# Tuning a nanobody against OBody AM3L15

The starting design is a 123-residue nanobody set against strands and loops of OBody AM3L15, from *Pyrobaculum aerophilum*.

Target sequence: VSPKKTHWTAEITPNLHGSEVVVAGWVAHLGDYGRVKIVKVSDREGGAAVPVYLERGKTPDHLFKVFAELSREDVVVIKGIVEAGWPVALDTGVEIFPSEIWILNKAKPLPID

Starting nanobody: QVQLQESGGGLVQAGGSLRLSCTTSGLTDDIIAVSWFRQAPGEEREFVGAIFWDNGSIDYADSVKGRFTISRDNAKNTFYLQMNSLKTEDTAVYYCAARPIAADVWTKAAPYWGQGTQVTVSS

This is the structural model for those sequences.
């Protein structure tokens, strides 16, 4: 059973550094950069997505298998720790380092246009 | 030891271009990305863009997409920020940074920062 949401994505701000949070929404972006994988989760249209970082050596290994199953627009629940002050490659001031990733719904491929 | 040094800043009129350089030494395969940030007086530091070490992918802040380009010259250990179509709101001190890979969830790998180079865009 997936954990209960604790925060909207817009509430994930630097004040939460070190806190465990649960966010829910859809996958707005997926990036595979080698030893780092990034999932951006959004819970409202037009709102900022929150970045979730999977990093080799830090993130539990089984979550990389979950990342491999993700597609854009999938509905997810993610539990993790908020870290602020160390943005590397994104335009936010915060990142979530996950301990759990749940896929609630798989998005279907877009129809042929 | 890891060192980063920015250069190429200066005064330029709106609509103009500048190329910033970040010359590096001591970087190893334990770096996630080399990034550009900027900070205007009285404002928080703002992400500009990054080039990822492992696969060379590049990401940009929305405010600079289409105007700024990041590139890398491995032979010179140098990263560039080409800034075109400059606006007065691009005025800031520009920094390059390299972020190492964190060892575990409790260890924060502080970025290595350059000293910064001033870019001033006049109207």
């Amino acid at each position: 059973v997936s954990p209960k949401k604790t925060h909207w994505t817009a509430e994930i701000t630097p004040n939460l550094h070190g806190s465990e949070v649960v966010v829910a929404g859809w996958v707005a972006h997926l990036g595979d950069y080698g030893r780092v994988k990034i999932v951006k989760v959004s819970d409202r249209e037009g709102g900022a997505a929150v970045p979730v970082y999977l990093e080799r050596g830090k993130t539990p290994d089984h979550l990389f298998k979950v990342f491999a199953e993700l597609s854009r627009e999938d509905v997810v629940v993610i539990k993790g720790i908020v870290e602020a002050g160390w943005p590397v490659a994104l335009d936010t001031g915060v990142e979530i380092f996950p301990s759990e990733i749940w896929i609630l719904n798989k998005a279907k491929p877009l129809p042929i246009d | 030891q890891v060192q980063l040094q920015e250069s190429g800043g200066g005064l330029v009129q709106a609509g103009g271009s500048l190329r910033l350089s970040c010359t590096t030494s001591g970087l190893t395969d334990d770096i996630i990305a080399v990034s550009w940030f900027r900070q205007a007086p009285g404002e928080e530091r703002e992400f500009v863009g990054a080039i990822f070490w492992d696969n060379g992918s590049i990401d940009y802040a929305d405010s600079v997409k289409g105007r700024f380009t990041i590139s890398r010259d491995n032979a010179k250990n140098t990263f560039y920020l080409q800034m075109n179509s400059l606006k007065t709101e691009d005025t800031a001190v520009y920094y390059c940074a390299a972020r190492p890979i964190a060892a575990d969830v409790w260890t924060k790998a502080a970025p290595y920062w350059g000293q910064g180079t001033q870019v001033t865009v006049s109207s």

Numbering runs sequentially along each chain, without an antibody scheme. All structures and binding outcomes here are computed, and none is measured.

The nanobody's CDR2 loop lies against target Asp32, Tyr33 and Arg35, while residues from all three CDRs and framework Phe47 meet the target loop from Trp86 to Leu90. Each round mutates the template, the best nanobody so far.

## Round 1: D29G, I32L, F52M

Asp29 makes a backbone hydrogen bond with target Arg35, Ile32 rests on target Val36 and Val88, and Phe52 lies against target Tyr33, Ile38 and Ala89. The predicted outcome for target engagement is a loss. No reliable pose emerges, and the cause cannot be assigned to one mutation.

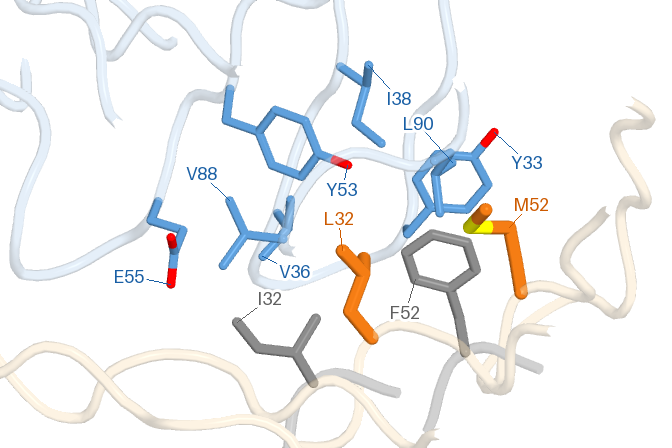
F52M and I32L near target Tyr33, Val36, Ile38 and Val88, with old side chains gray, new ones orange and target residues blue. Each close-up shows one of several predicted models, with close polar atoms joined by dashes; a bond that most other predictions lack is treated as absent in the text.

## Round 2: D59W, R99Y, A109W

Arg99 in CDR3 contacts target Val88, while Asp59 and Ala109 graze target Ala89 and Trp86, respectively. The variant is predicted to bind far less readily. Its position is uncertain, perhaps because three large rings crowd the target loop.

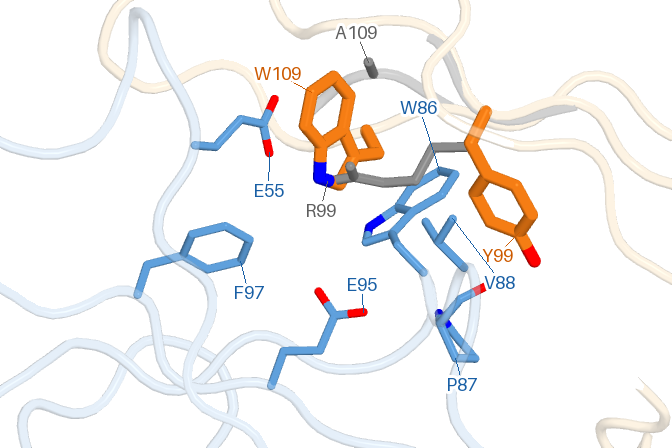
R99Y and A109W, overlaid on the template's pose, near target Trp86, Val88 and Glu95.

## Round 3: F52L, A102I, D104P

Phe52 gives up its ring beside target Tyr33. In CDR3, Ala102 brushes target Glu55 and Lys58, and Asp104 brushes the same lysine. In predicted binding, the template has a large advantage. The variant has no dependable pose; leucine may cover too little surface, or proline may distort CDR3.

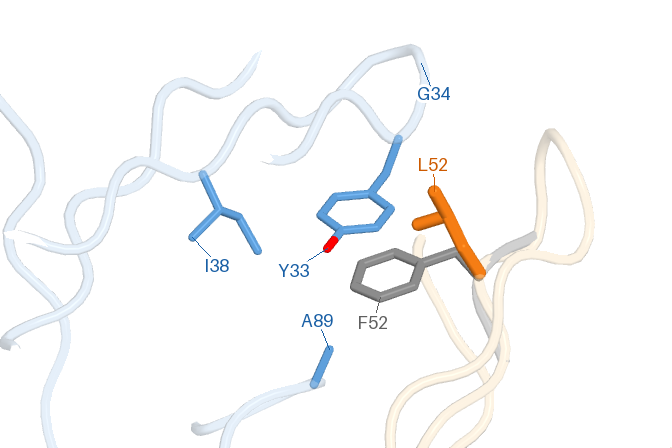
F52L, overlaid on the template's pose, near target Tyr33, Ile38 and Ala89.

## Round 4: I31Q, W53D

Ile31 in CDR1 and Trp53 in CDR2 only skim target Arg35. Against the template, the variant is expected to bind much more weakly. It finds no convincing placement, which such light contacts do not explain.

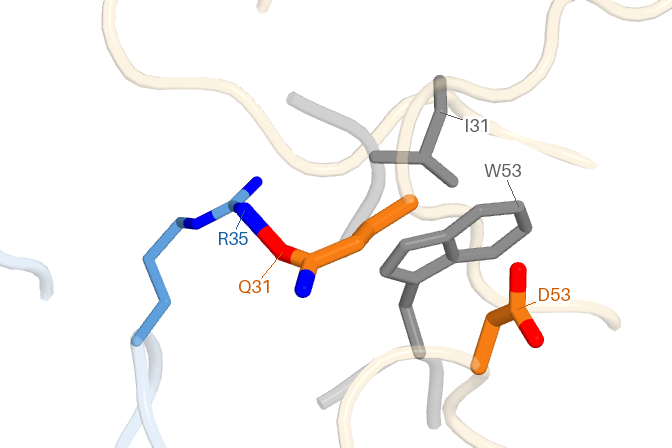
I31Q and W53D near target Arg35.

## Round 5: F52I, A102L

These mutations revisit Phe52, on target Tyr33 and Ile38, and Ala102, near target Glu55. The modelled effect on engagement is a large loss. With no trustworthy pose, one can only suggest that position 52 needs its flat ring or that leucine suits the charged surroundings of 102 poorly.

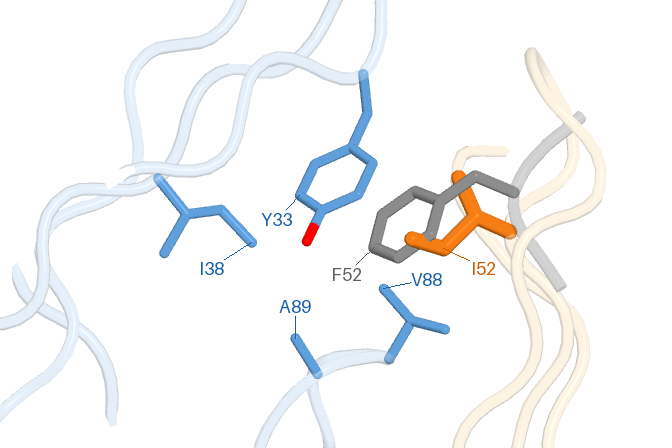
F52I near target Tyr33, Ile38 and Ala89.

## Round 6: A33F, T107A

Ala33 in CDR1 hardly reaches target Val88, and Thr107 in CDR3 has no lasting target contact. The nanobody is now predicted to bind more readily, and both mutations enter the template.

Phe33 packs against target Trp86 and Val88, while Ala107 stays clear. Ile32 gains contact with target Glu55, Arg99 shifts from target Val88 to Trp86, and Ser35 loses its hydrogen bond to the target Val88 backbone. The new ring plausibly fills a hydrophobic gap, although it is not tested alone.

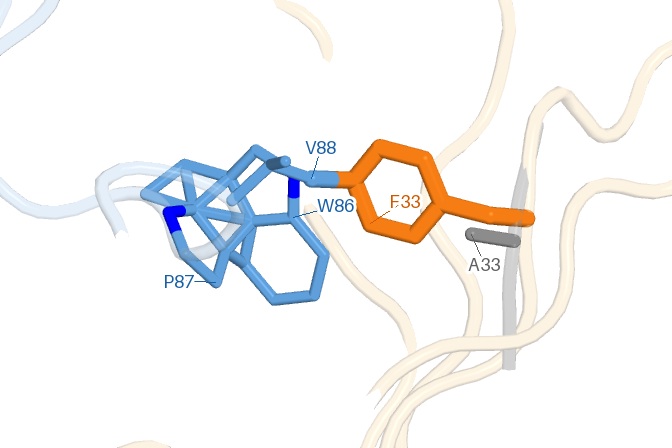
A33F near target Trp86, Pro87 and Val88.

## Round 7: D29S, K108R, P111V

Asp29 has its backbone bond with target Arg35, Lys108 makes no consistent contact, and Pro111 sits on target Trp86. Predicted binding favors the template. Ser29 keeps the bond and Arg108 remains uninvolved, but Val111 only grazes the tryptophan. Losing proline's snug contact with an aromatic ring may be the cost.

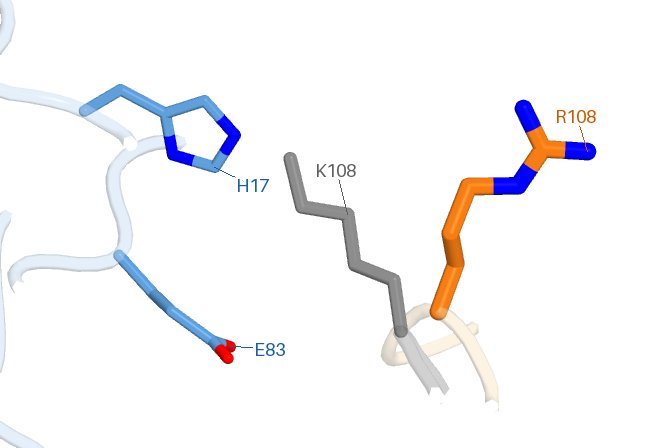
K108R with target His17 and Glu83.

## Round 8: I32T, A103E

Ile32 leans on target Val36 and Glu55, and Ala103 lightly touches target Gly57. The variant is expected to bind far more weakly than the template. Its pose is unresolved. Threonine offers less hydrophobic surface, and the added glutamate might be repelled by target Glu55.

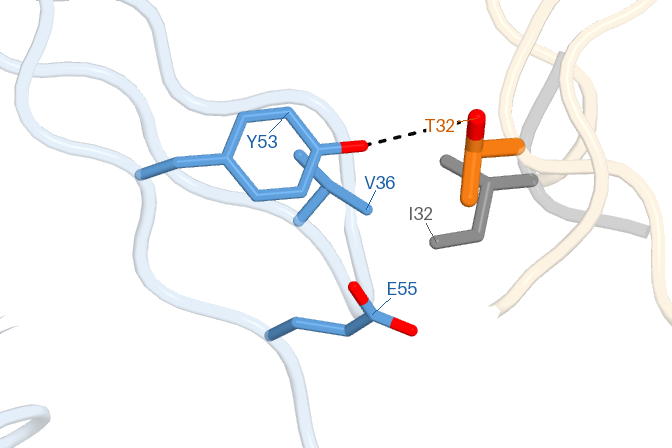
I32T near target Val36, Tyr53 and Glu55.

## Round 9: F33E, R99T, I101V

Phe33 covers target Trp86 and Val88. In this template, Arg99 forms salt bridges with target Glu55 and Glu95 and lies against Trp86, while Ile101 rests on target Arg35. The predicted result is a large loss of engagement, with no credible pose. Removing a positive charge and adding a negative one probably suits this acidic patch badly.

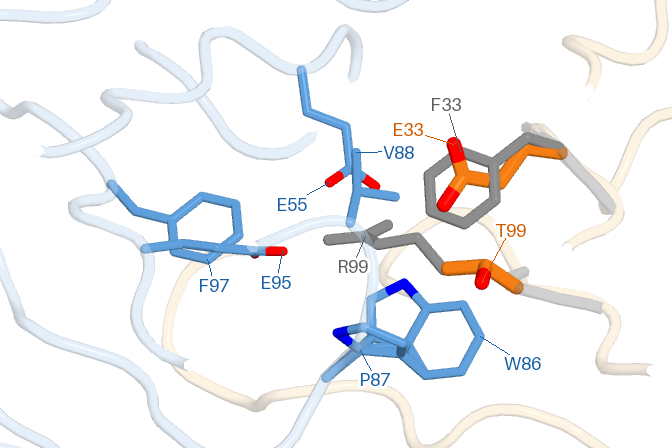
R99T and F33E, overlaid on the template's pose, near target Glu55, Trp86 and Glu95.

## Round 10: F33M, R99H, I101D

The same positions change, facing target Val88, Glu95 and Arg35, respectively. This nanobody is modelled as binding much less readily and has no settled position. Histidine, short and mostly neutral, is unlikely to replace arginine's salt bridges, though the other mutations may share the cost.

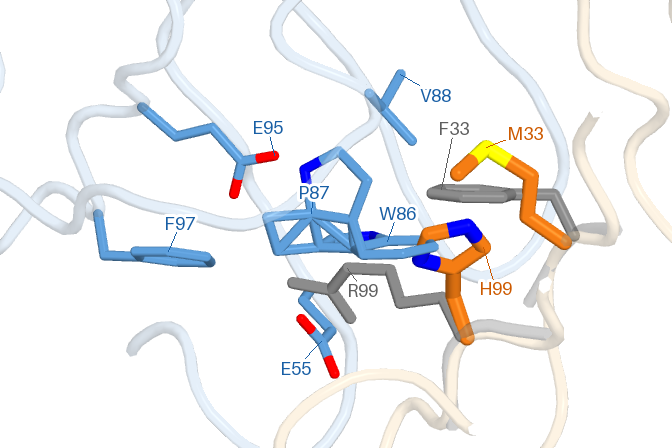
R99H and F33M, overlaid on the template's pose, near target Glu55, Trp86 and Glu95.

## Round 11: S57T, R99Q, A103R

Ser57 in CDR2 abuts target Tyr33, Arg99 pairs with the target glutamates, and Ala103 skims target Gly57. The template holds a wide predicted advantage, and the variant cannot be placed reliably. Glutamine can donate hydrogen bonds but lacks the charge that position 99 appears to need.

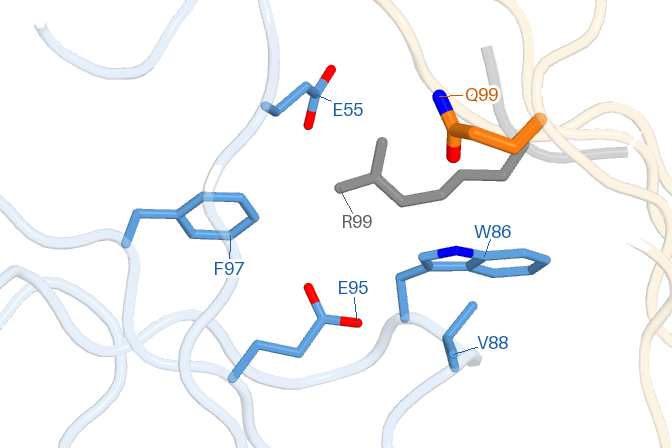
R99Q, overlaid on the template's pose, near target Glu55, Trp86 and Glu95.

## Round 12: F52W, D54N

Phe52 now sits against target Tyr33, Val36 and Ile38. Asp54 contacts target Gly34 and holds Arg35 through a salt bridge and a hydrogen bond to its backbone. The variant is expected to bind far more weakly, and its pose is doubtful. Tryptophan may fit poorly despite being aromatic, and neutral asparagine cannot form the salt bridge.

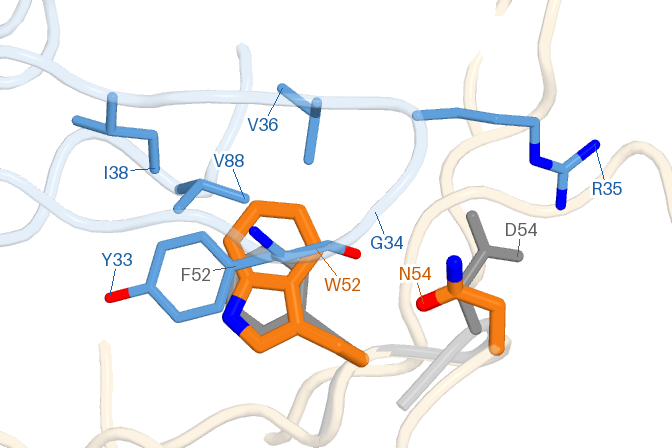
F52W and D54N, overlaid on the template's pose, near target Tyr33, Arg35 and Ile38.

## Round 13: D54M, P100K, I101R

Asp54 and Ile101 both meet target Arg35, while Pro100 brushes target Glu55. The computed outcome for engagement is a large loss. No firm pose results. Removing an acid and adding positive charges near the target arginine could turn attraction into repulsion.

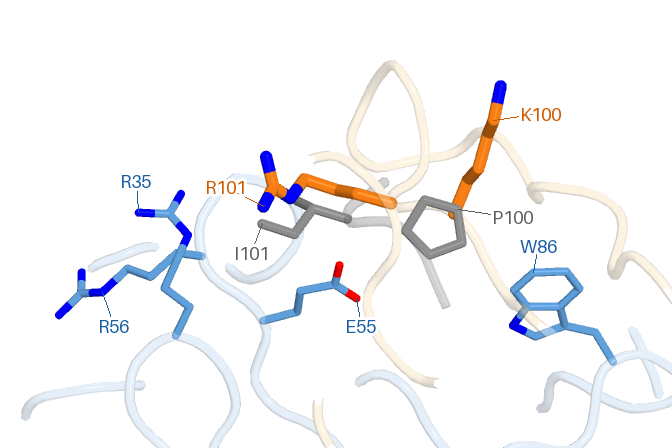
I101R and P100K near target Arg35, Glu55 and Trp86.

## Round 14: S35A, S57F

Ser35 in CDR1 just reaches target Trp86, and Ser57 lies against target Tyr33. The nanobody is predicted to bind far less readily, with no clear placement. Phenylalanine may overfill the space beside the tyrosine, or the Ser35 hydroxyl may matter more than its light contact suggests.

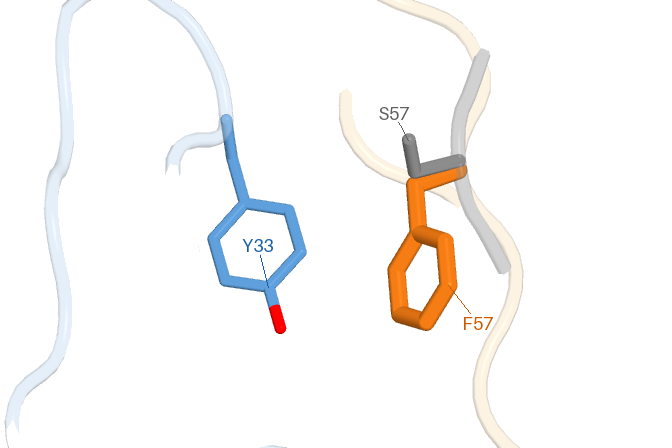
S57F near target Tyr33.

## Round 15: I32L, A102S, D104S

Ile32 contacts target Val36 and Glu55, Ala102 makes a backbone hydrogen bond with that glutamate, and Asp104 grazes target Gly57. In predicted binding, the advantage goes to the variant, which becomes the template.

Ser102 keeps the backbone bond, adds hydrogen bonds to target Glu55 and Lys58, and nestles against the lysine. Leu32 retains the Glu55 contact, Ser104 has no steady partner, and Pro111 loses its packing on target Trp86. A small hydroxyl likely suits this charged site better than the hydrophobic side chains of rounds 3 and 5. I32L also appeared in round 1, so it is tolerated in at least some combinations.

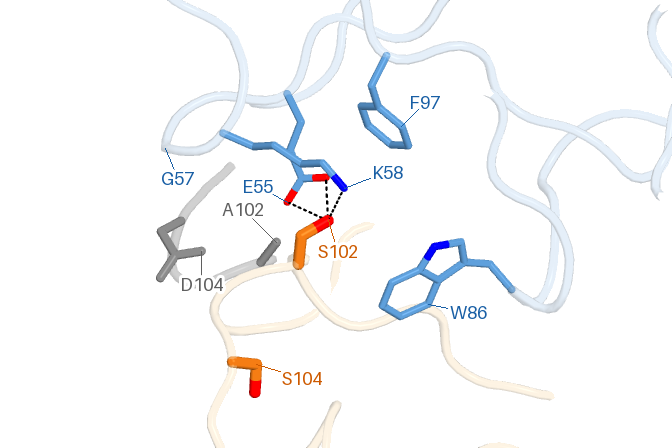
A102S and D104S near target Glu55, Gly57 and Lys58.

## Round 16: P100V, I101S, K108R

Pro100 now rests on target Trp86, Ile101 skims target Arg35 and Glu55, and Lys108 has no stable contact. The variant is expected to bind more tightly than the template, and all three mutations are kept.

Val100 only brushes target Glu55, Ser101 keeps the light contacts, and Arg108 stays away. Elsewhere, Leu32 gains target Arg35, Phe33 and Arg99 gain target Tyr53, and Phe52 loses target Val36. The benefit may be indirect, with a reshaped CDR3 letting its neighbors settle.

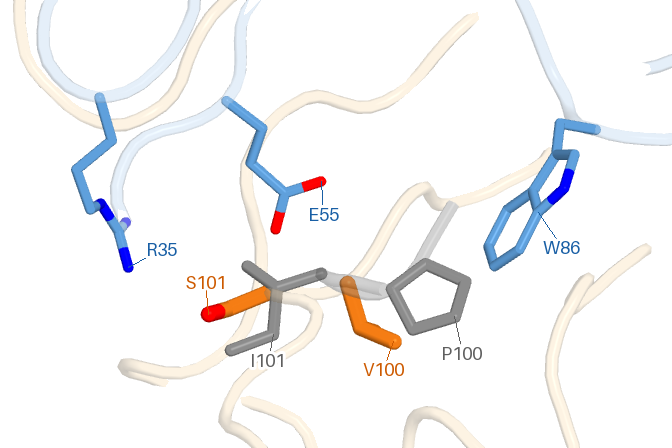
I101S and P100V near target Arg35, Glu55 and Trp86.

## What the target asks of a binder

The best design overall carries I32L, A33F, P100V, I101S, A102S, D104S, T107A and K108R. Its predicted binding is far better than the starting design's, though its modelled interface is only moderately certain.

Final nanobody: QVQLQESGGGLVQAGGSLRLSCTTSGLTDDILFVSWFRQAPGEEREFVGAIFWDNGSIDYADSVKGRFTISRDNAKNTFYLQMNSLKTEDTAVYYCAARVSSASVWARAAPYWGQGTQVTVSS

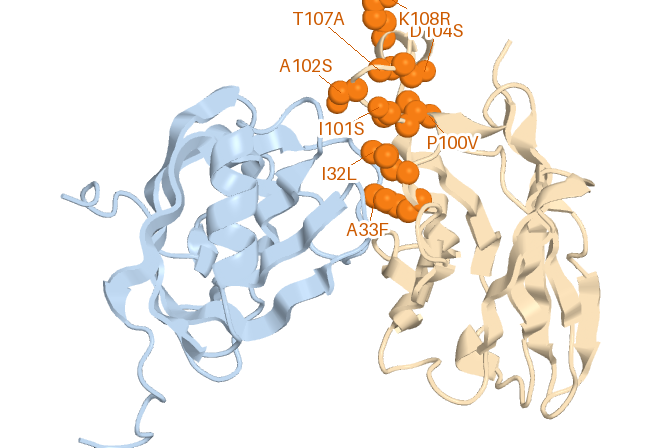
The final complex, with the target pale blue, the nanobody pale orange and side chains that differ from the start as orange spheres.

Because mutations come in groups, individual preferences are inferences. The predictions favor phenylalanine at binder position 33, against target Tyr53, Pro87 and Val88, and at 52, against target Tyr33, Ile38 and Ala89. Binder Phe47 adds cover over target Ala89 and Leu90, and position 32 suits leucine or isoleucine beside target Val36.

Around this packing, they favor complementary polar groups on the binder: Asp54 for target Arg35, Arg99 for target Glu95, and Ser102 beside target Glu55 and Lys58. Small serines serve at 57, beside target Tyr33, and at 35, which again bonds to the target Val88 backbone in the final model.

The predictions argue against replacing binder Phe52, even with tryptophan, removing the charge at 54 or 99, placing bulky hydrophobic side chains at 57 or 102, and bringing positive charge close to target Arg35.